# Tuning a minibinder against a CheY-like receiver domain

The target is a response regulator receiver domain protein (CheY-like) from Methanomicrobiales.

Target sequence: MPTVLIIDDEDLDRKVLHSILLSAGYEVVGTARSGEEGIKLSRTLKPDLITIDLMMPKMNGMEVLIKLMKENAKTNALICTSAHSDPVVDLAMRYGAKGYIIKPFQARSLLATVKEVVGAPDPARMNVWNF

Starting binder: EEEEEEEEEEERIFRLYMYIIRELIKEARRNGRDGDDEFARLARRFLRRVREFLRRGVYSRRFMDEIRELFRRIVAIFLRRR

Computed backbone of the complex, before any changes:
């Protein structure tokens, strides 16, 4: 069953992404509000997927991606961006991202991208976070 | 108040672009490239223009468009040179 770490400093975006993933049956094992916290949690939680917001203060998402890929080249990372900038996305892919998610989040396309990277969620666990 | 939040967002965008351009320069040097003069010229121009922006704090649509276009061109040149 795929596990997800969300790295995003914006409370609303983080909550929306969490809710979409949880409703679809993915397990969100952690959230980070900064790039530094995200890297630390990645080491501890060893998630199957990491979503990384590009526009974070101090340590931006590209720096996070580069550092994560240096530590583990098999990292499955998705970049979240609201910029709609093709060059940044192309570079993220060059640095090892498996894809990207455009903000504001659209559940259907987001979940299709996640499924492509880490496979389908476990149907038996779809409502685990509703407790 | 609102103007300050817009300045912070624009600074974040440009800091991201600066970080990226610096990483592209490092990669070009590691690959033993003689310095594509166009890449190196545009990258230096980019860094100079963004430093001017960060120092002045002036946000014009024309300036933003110029920086985005310069960034796009630098990245396009870099990616052609696998």
């Amino acid at each position: 069953m795929p596990t997800v770490l969300i790295i995003d400093d914006e409370d609303l975006d983080r909550k929306v992404l969490h809710s979409i993933l949880l409703s679809a049956g993915y397990e969100v094992v952690g959230t980070a509000r900064s790039g530094e916290e995200g890297i630390k949690l990645s080491r501890t939680l060893k998630p199957d997927l990491i979503t990384i917001d590009l526009m974070m203060p101090k340590m931006n998402g590209m720096e996070v991606l580069i550092k994560l890929m240096k530590e583990n080249a098999k990292t499955n990372a998705l970049i979240c961006t609201s910029a709609h900038s093709d060059p940044v996305v192309d570079l993220a892919m060059r640095y090892g991202a498996k894809g990207y998610i455009i903000k504001p989040f659209q559940a259907r396309s987001l979940l299709a991208t996640v499924k492509e990277v880490v496979g389908a969620p476990d149907p038996a666990r779809m409502n685990v976070w509703n407790f | 108040e609102e103007e300050e939040e817009e300045e912070e967002e624009e600074e974040r965008i440009f800091r991201l672009y600066m970080y990226i351009i610096r990483e592209l320069i490092k990669e070009a040097r590691r690959n033993g490239r003689d310095g594509d003069d166009e890449f190196a010229r545009l990258a230096r121009r980019f860094l100079r223009r963004v430093r001017e922006f960060l120092r002045r704090g002036v946000y014009s649509r024309r300036f933003m468009d110029e920086i985005r276009e310069l960034f796009r061109r630098i990245v396009a040149i870099f990616l052609r040179r696998r």

Every structure and outcome here comes from a computed prediction of how the two proteins meet, not from measurement.

## The two contact helices

Problem: In the binder's first helix, Glu9 grazes target Met55 and Leu24 rests against target Leu91. What does E9R+L24P do?

Solution: The mutant ranks lower, so the start remains the working design. Pro24 still meets target Leu91, but Arg9 has no steady partner, and binder Tyr19 loses target Met62 and Glu63 as contacts shift. Proline may distort the helix, though neither substitution is tested alone.

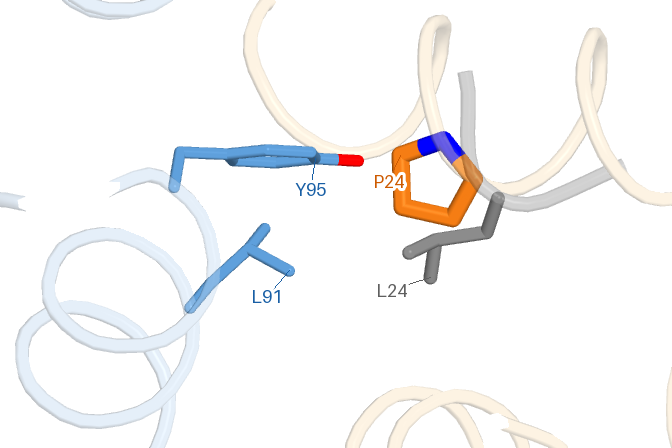
L24P, with the old side chain gray, the new one orange, and target Leu91 and Tyr95 blue. Each close-up shows one of several predicted models, with close polar atoms joined by dashes; the discussion ignores those that don't recur across predictions.

Problem: Arg72, in the binder's third helix, lies against target Pro87. How does R72L fare?

Solution: It is predicted to bind more weakly. Leu72 still touches target Pro87, so the contacts do not explain the loss.

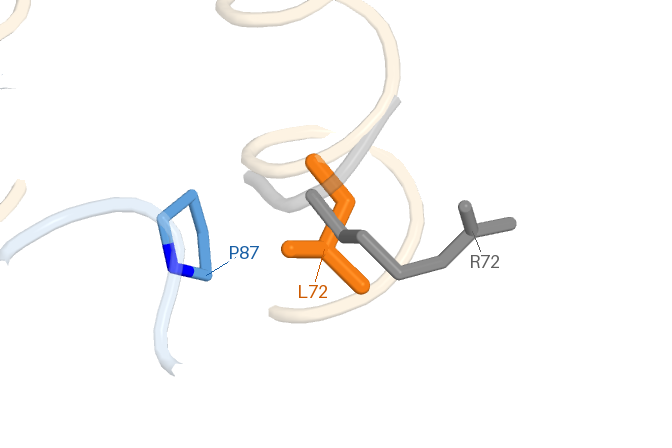
R72L beside target Pro87.

Problem: Binder Leu16 touches target Asn60, binder Tyr17 meets target Val88, and binder Tyr19 covers target Met62, Glu63 and Ile66. What follows from L16H+Y17N+Y19A?

Solution: This mutant comes out far behind, with no reliable placement on the target. Together, the substitutions probably strip too much nonpolar surface from the first helix.

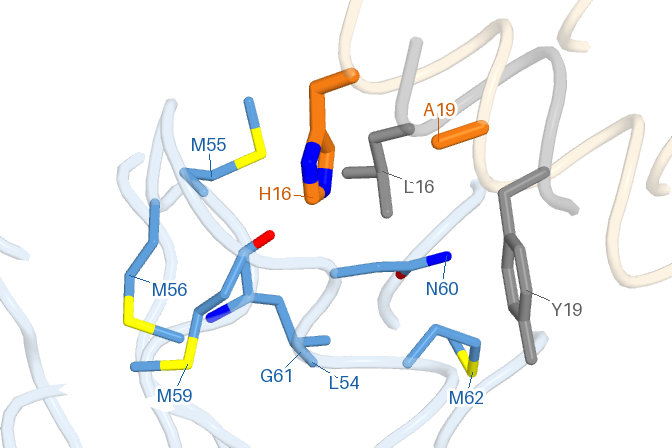
L16H and Y19A near target Met55, Asn60 and Met62.

Problem: Binder Ile20 sits against target Met62 and Val88. What is the effect of I20F?

Solution: Predicted binding is far weaker, and the binder's position becomes uncertain. Phenylalanine is also hydrophobic, so its size or shape is the likely trouble.

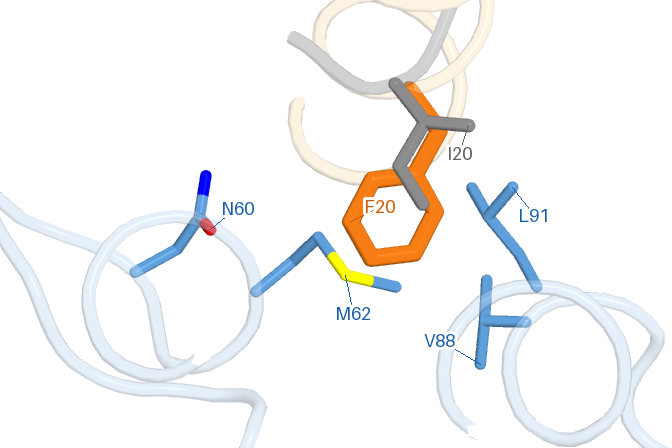
I20F among target Asn60, Met62, Val88 and Leu91.

Problem: Phe14, in the binder's first helix, has no lasting target contact. Does F14T matter?

Solution: The mutant ranks higher and becomes the working design. Thr14 also lacks a partner, while binder Arg12 gains packing against target Met55 and binder Phe78 eases off target Arg94. The benefit seems indirect, perhaps through how the helix sits.

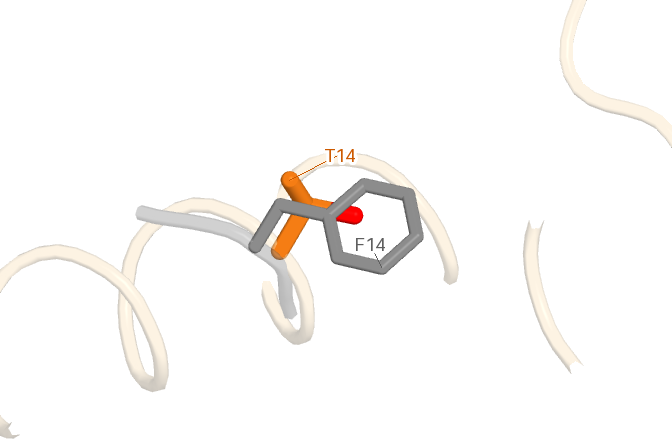
F14T, with no target residue near enough to draw.

Problem: Binder Tyr19 now touches target Asn60, Met62 and Glu63, and binder Val75 meets target Pro87 and Leu91. How does Y19I+V75P compare?

Solution: It falls far behind, and no convincing complex emerges. Losing the ring, putting proline inside the third helix, or both could be responsible.

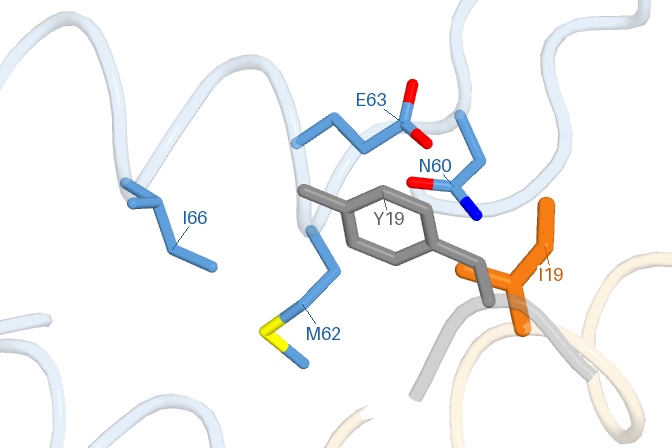
Y19I beside target Asn60, Met62, Glu63 and Ile66.

## The target loops around Asp9 and Met55

Problem: Binder Arg12 forms a salt bridge with target Asp9, hydrogen-bonds to the backbone of target Met55, and lies against target Met55 and Pro57. What does R12K change?

Solution: The ranking hardly moves, and Arg12 stays. Lys12 keeps the salt bridge and the packing against target Met55, suggesting that these matter more than the contacts it loses.

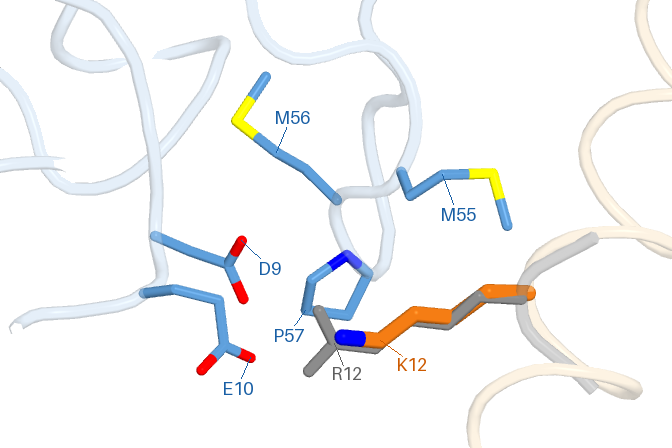
R12K near target Asp9, Glu10, Met55 and Pro57.

Problem: Binder Arg12 pairs with target Asp9, while binder Leu79 brushes target Asp90, Leu91 and Arg94. What about R12Q+L79A?

Solution: A much weaker binder is expected, with no dependable docking. Neutral glutamine cannot form the salt bridge, a plausible cause, although shortening Leu79 may contribute.

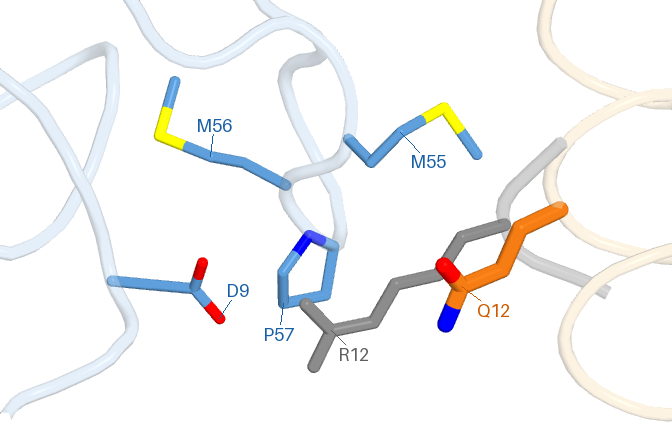
R12Q near target Asp9, Met55 and Pro57.

Problem: Binder Leu16 contacts target Asn60 and Val88, and the binder's terminal Arg82 just reaches target Arg94. Where does L16I+R82K rank?

Solution: It ranks far lower. Ile16 meets target Leu54, Met55 and Asn60, while Lys82 stays marginal. Binder Arg12 and Tyr19 lose packing against target Met55 and Asn60, respectively. Isoleucine branches closer to the backbone and may unsettle its neighbors, but its effect is not isolated.

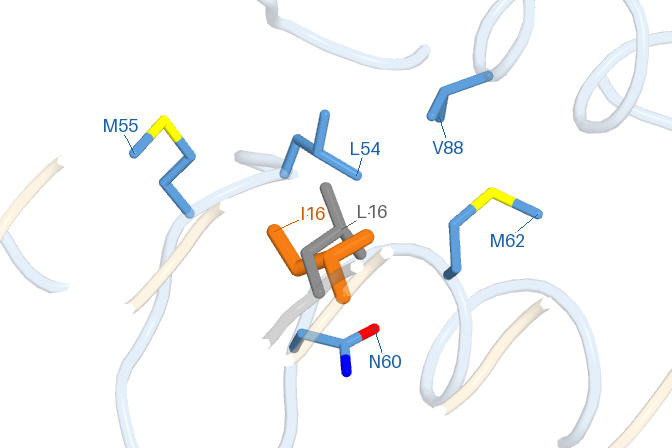
L16I among target Leu54, Met55, Asn60 and Val88.

Problem: Binder Glu9 skims target Met55, and binder Tyr19 covers target Asn60, Met62 and Glu63. Arg49, in the binder's second helix, has no steady target contact. What does E9H+Y19F+R49L do?

Solution: It comes out ahead in the prediction, and all three substitutions carry forward. His9 settles against target Met55, Phe19 adds target Ile66, and Leu49 remains uninvolved. Binder Arg12 gains a salt bridge with target Glu10. Better packing and less negative charge near the acidic loop may help, but no single substitution can be credited.

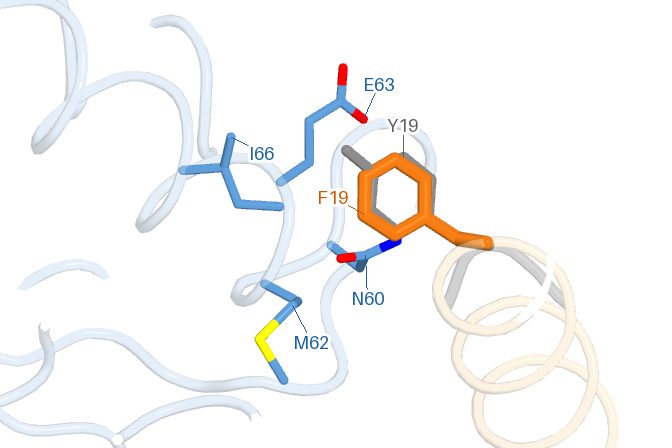
Y19F against target Asn60, Met62, Glu63 and Ile66.

Problem: Binder Arg12 now pairs with target Asp9 and Glu10, and binder Leu16 touches target Asn60. How does R12E+L16Y fare?

Solution: The mutant is predicted to bind far more weakly, and its placement is unresolved. Glu12 probably repels the acidic loop, and Tyr16 may add crowding.

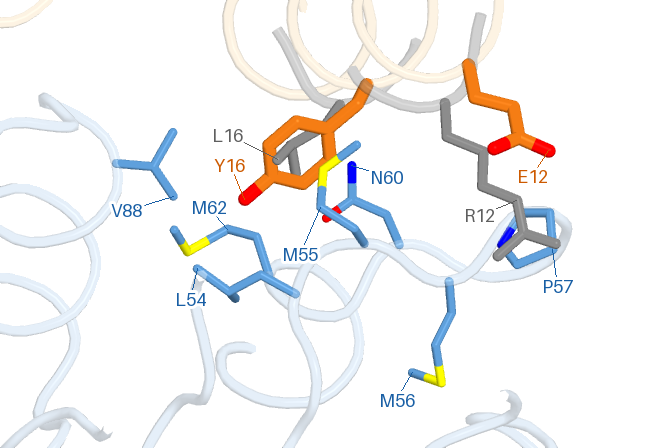
R12E and L16Y near target Met55, Pro57 and Asn60.

## The target helices around Ile66 and Arg94

Problem: Binder Glu23 leans on target Ile66. What happens with E23Q?

Solution: The result is about level, so the working design keeps Glu23. Gln23 makes the same contact, which apparently needs no charge. Binder Glu27 gains a hydrogen bond to target Tyr95, while binder Tyr17 loses one to target Asp86.

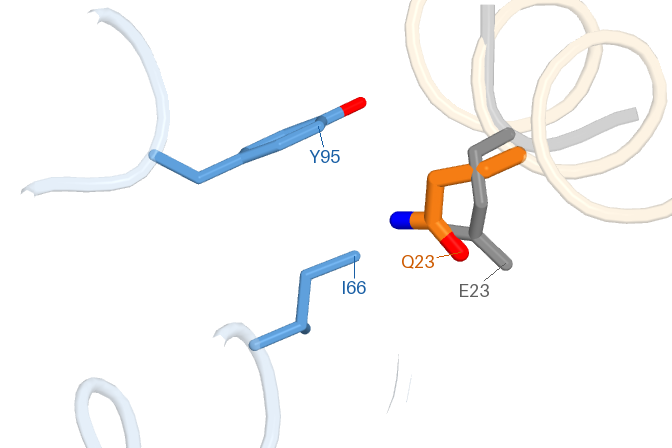
E23Q with target Ile66 and Tyr95.

Problem: Binder Phe19 spans target Asn60, Met62, Glu63 and Ile66, while binder Phe78 grazes target Arg94. What does F19Y+F78Y do?

Solution: Predicted binding is essentially unchanged, and neither substitution is kept. Both tyrosines preserve those contacts, suggesting that the ring at position 19 matters more than the hydroxyl.

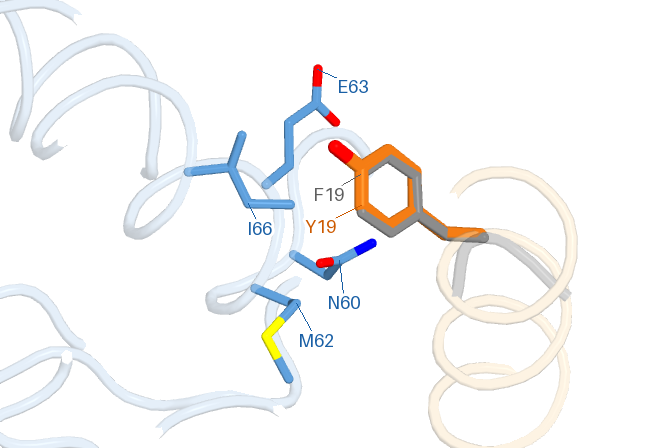
F19Y against target Asn60, Met62, Glu63 and Ile66.

Problem: Binder Ile20 contacts target Met62 and Val88, and binder Leu24 lightly touches target Leu91 and Tyr95. How does I20W+L24D compare?

Solution: It ranks far lower, without a trustworthy binding arrangement. Tryptophan probably fits poorly, as phenylalanine seems to, and Asp24 would bring charge near a nonpolar surface.

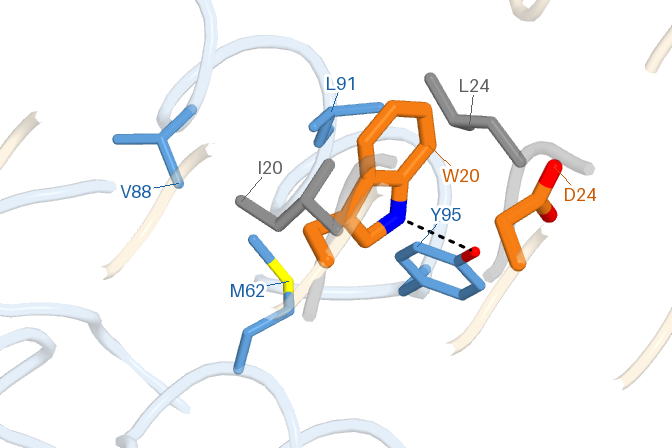
I20W+L24D near target Met62, Val88, Leu91 and Tyr95.

Problem: Binder Arg81 lies near target Arg94, another positive charge. What does R81E bring?

Solution: The two designs rank about equally, and Arg81 stays. Glu81 finds no steady partner, so charge at this helix end seems to matter little.

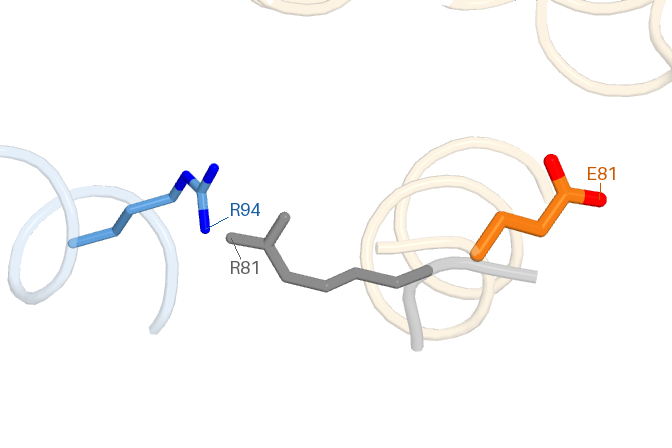
R81E near target Arg94.

## The edges of the interface

Problem: Binder Ile13 rests on target Met55, while binder Arg82 now has no lasting target contact. What follows from I13Q+R82Q?

Solution: This mutant is predicted to bind more tightly and becomes the working design. Gln13 still lies against target Met55, and Gln82 just brushes target Arg94. These small changes in contact do not explain the gain or show which substitution supplies it.

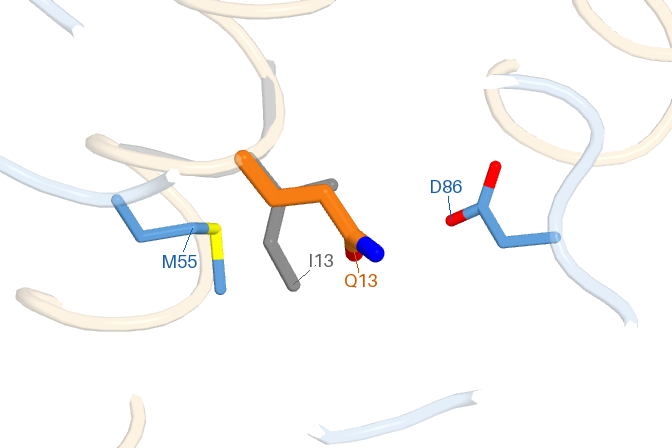
I13Q with target Met55 and Asp86.

Problem: Binder Glu23 meets target Ile66, and binder Leu79 skims target Asp90, Leu91 and Arg94. Where does E23Q+L79Y rank?

Solution: It comes out behind. Gln23 keeps its contact and Tyr79 presses against target Leu91 and Arg94, but the salt bridge from binder Glu27 to that arginine disappears. Since E23Q alone makes little difference earlier, the tyrosine is the likelier cause.

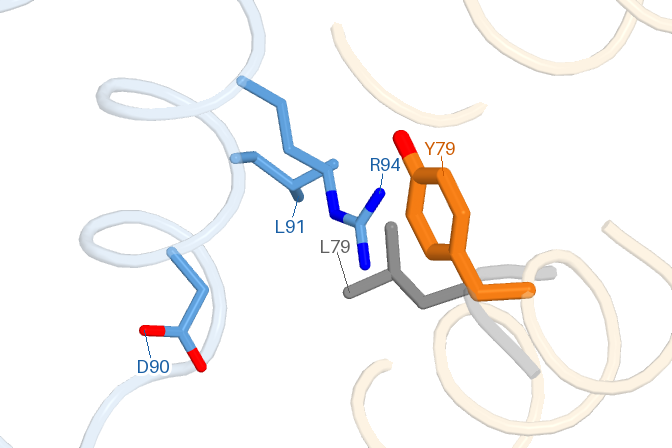
L79Y beside target Asp90, Leu91 and Arg94.

Problem: Binder Phe19 covers the patch around target Met62. Binder Arg72 and Val75 touch target Pro87, with Val75 also reaching target Leu91. What does F19L+R72F+V75W do?

Solution: A far weaker binder is expected, and no clear docking is found. Tryptophan may overfill the valine's space, though losing the ring at 19 or the arginine at 72 could also hurt.

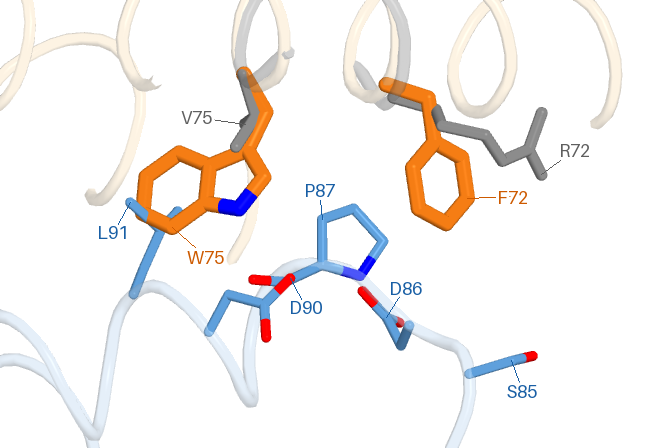
V75W and R72F, with the mutant overlaid on the working design's pose, near target Pro87, Asp90 and Leu91.

Problem: Tyr59, in a binder loop, has no steady target contact. Does Y59F matter?

Solution: The prediction is much the same, and Tyr59 stays. Phe59 also sits off the interface, which probably explains why.

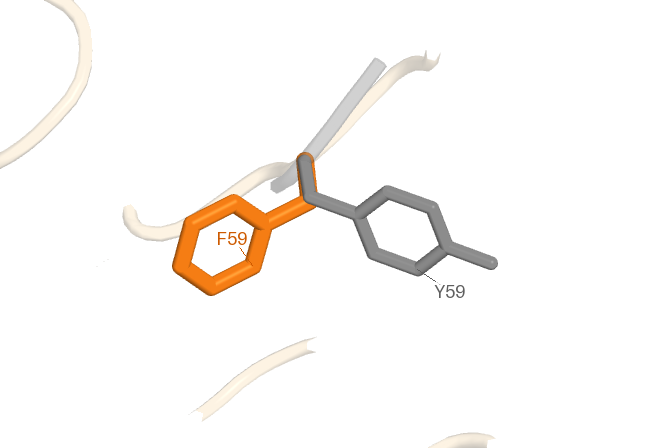
Y59F, with no target residue within drawing range.

## What the target wants from a binder

The best design carries E9H+I13Q+F14T+Y19F+R49L+R82Q. It ranks far above the start, and its interface is predicted with confidence.

Final binder: EEEEEEEEHEERQTRLYMFIIRELIKEARRNGRDGDDEFARLARRFLRLVREFLRRGVYSRRFMDEIRELFRRIVAIFLRRQ

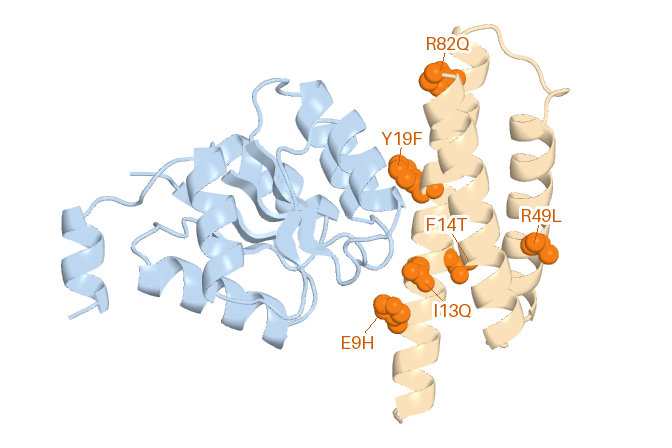
The final complex, with the target pale blue, the binder pale orange, and side chains that differ from the start as orange spheres.

The predictions favor a positive side chain, arginine or lysine, at binder position 12, facing the target's Asp9 and Glu10 loop. Nearby, binder His9 and Gln13 lie against target Met55, though neither is tested alone.

In the middle of the first helix, they favor leucine at 16 against target Asn60, phenylalanine or tyrosine at 19 over target Met62, Glu63 and Ile66, and isoleucine at 20 against target Met62 and Val88. The best design also keeps Tyr17 on target Asp86 and Val88, and Glu27 paired with target Arg94. Position 23 accepts glutamate or glutamine. On the third helix, Phe71, Arg72 and Val75 cover target Pro87 and its neighbors, with arginine preferred over leucine at 72.

The predictions disfavor a large ring at binder position 20. Mutants with several substitutions also suggest avoiding proline in the contact helices, a neutral or negative residue at 12, replacement of Leu16, loss of the ring at 19, and added bulk at 75 or 79.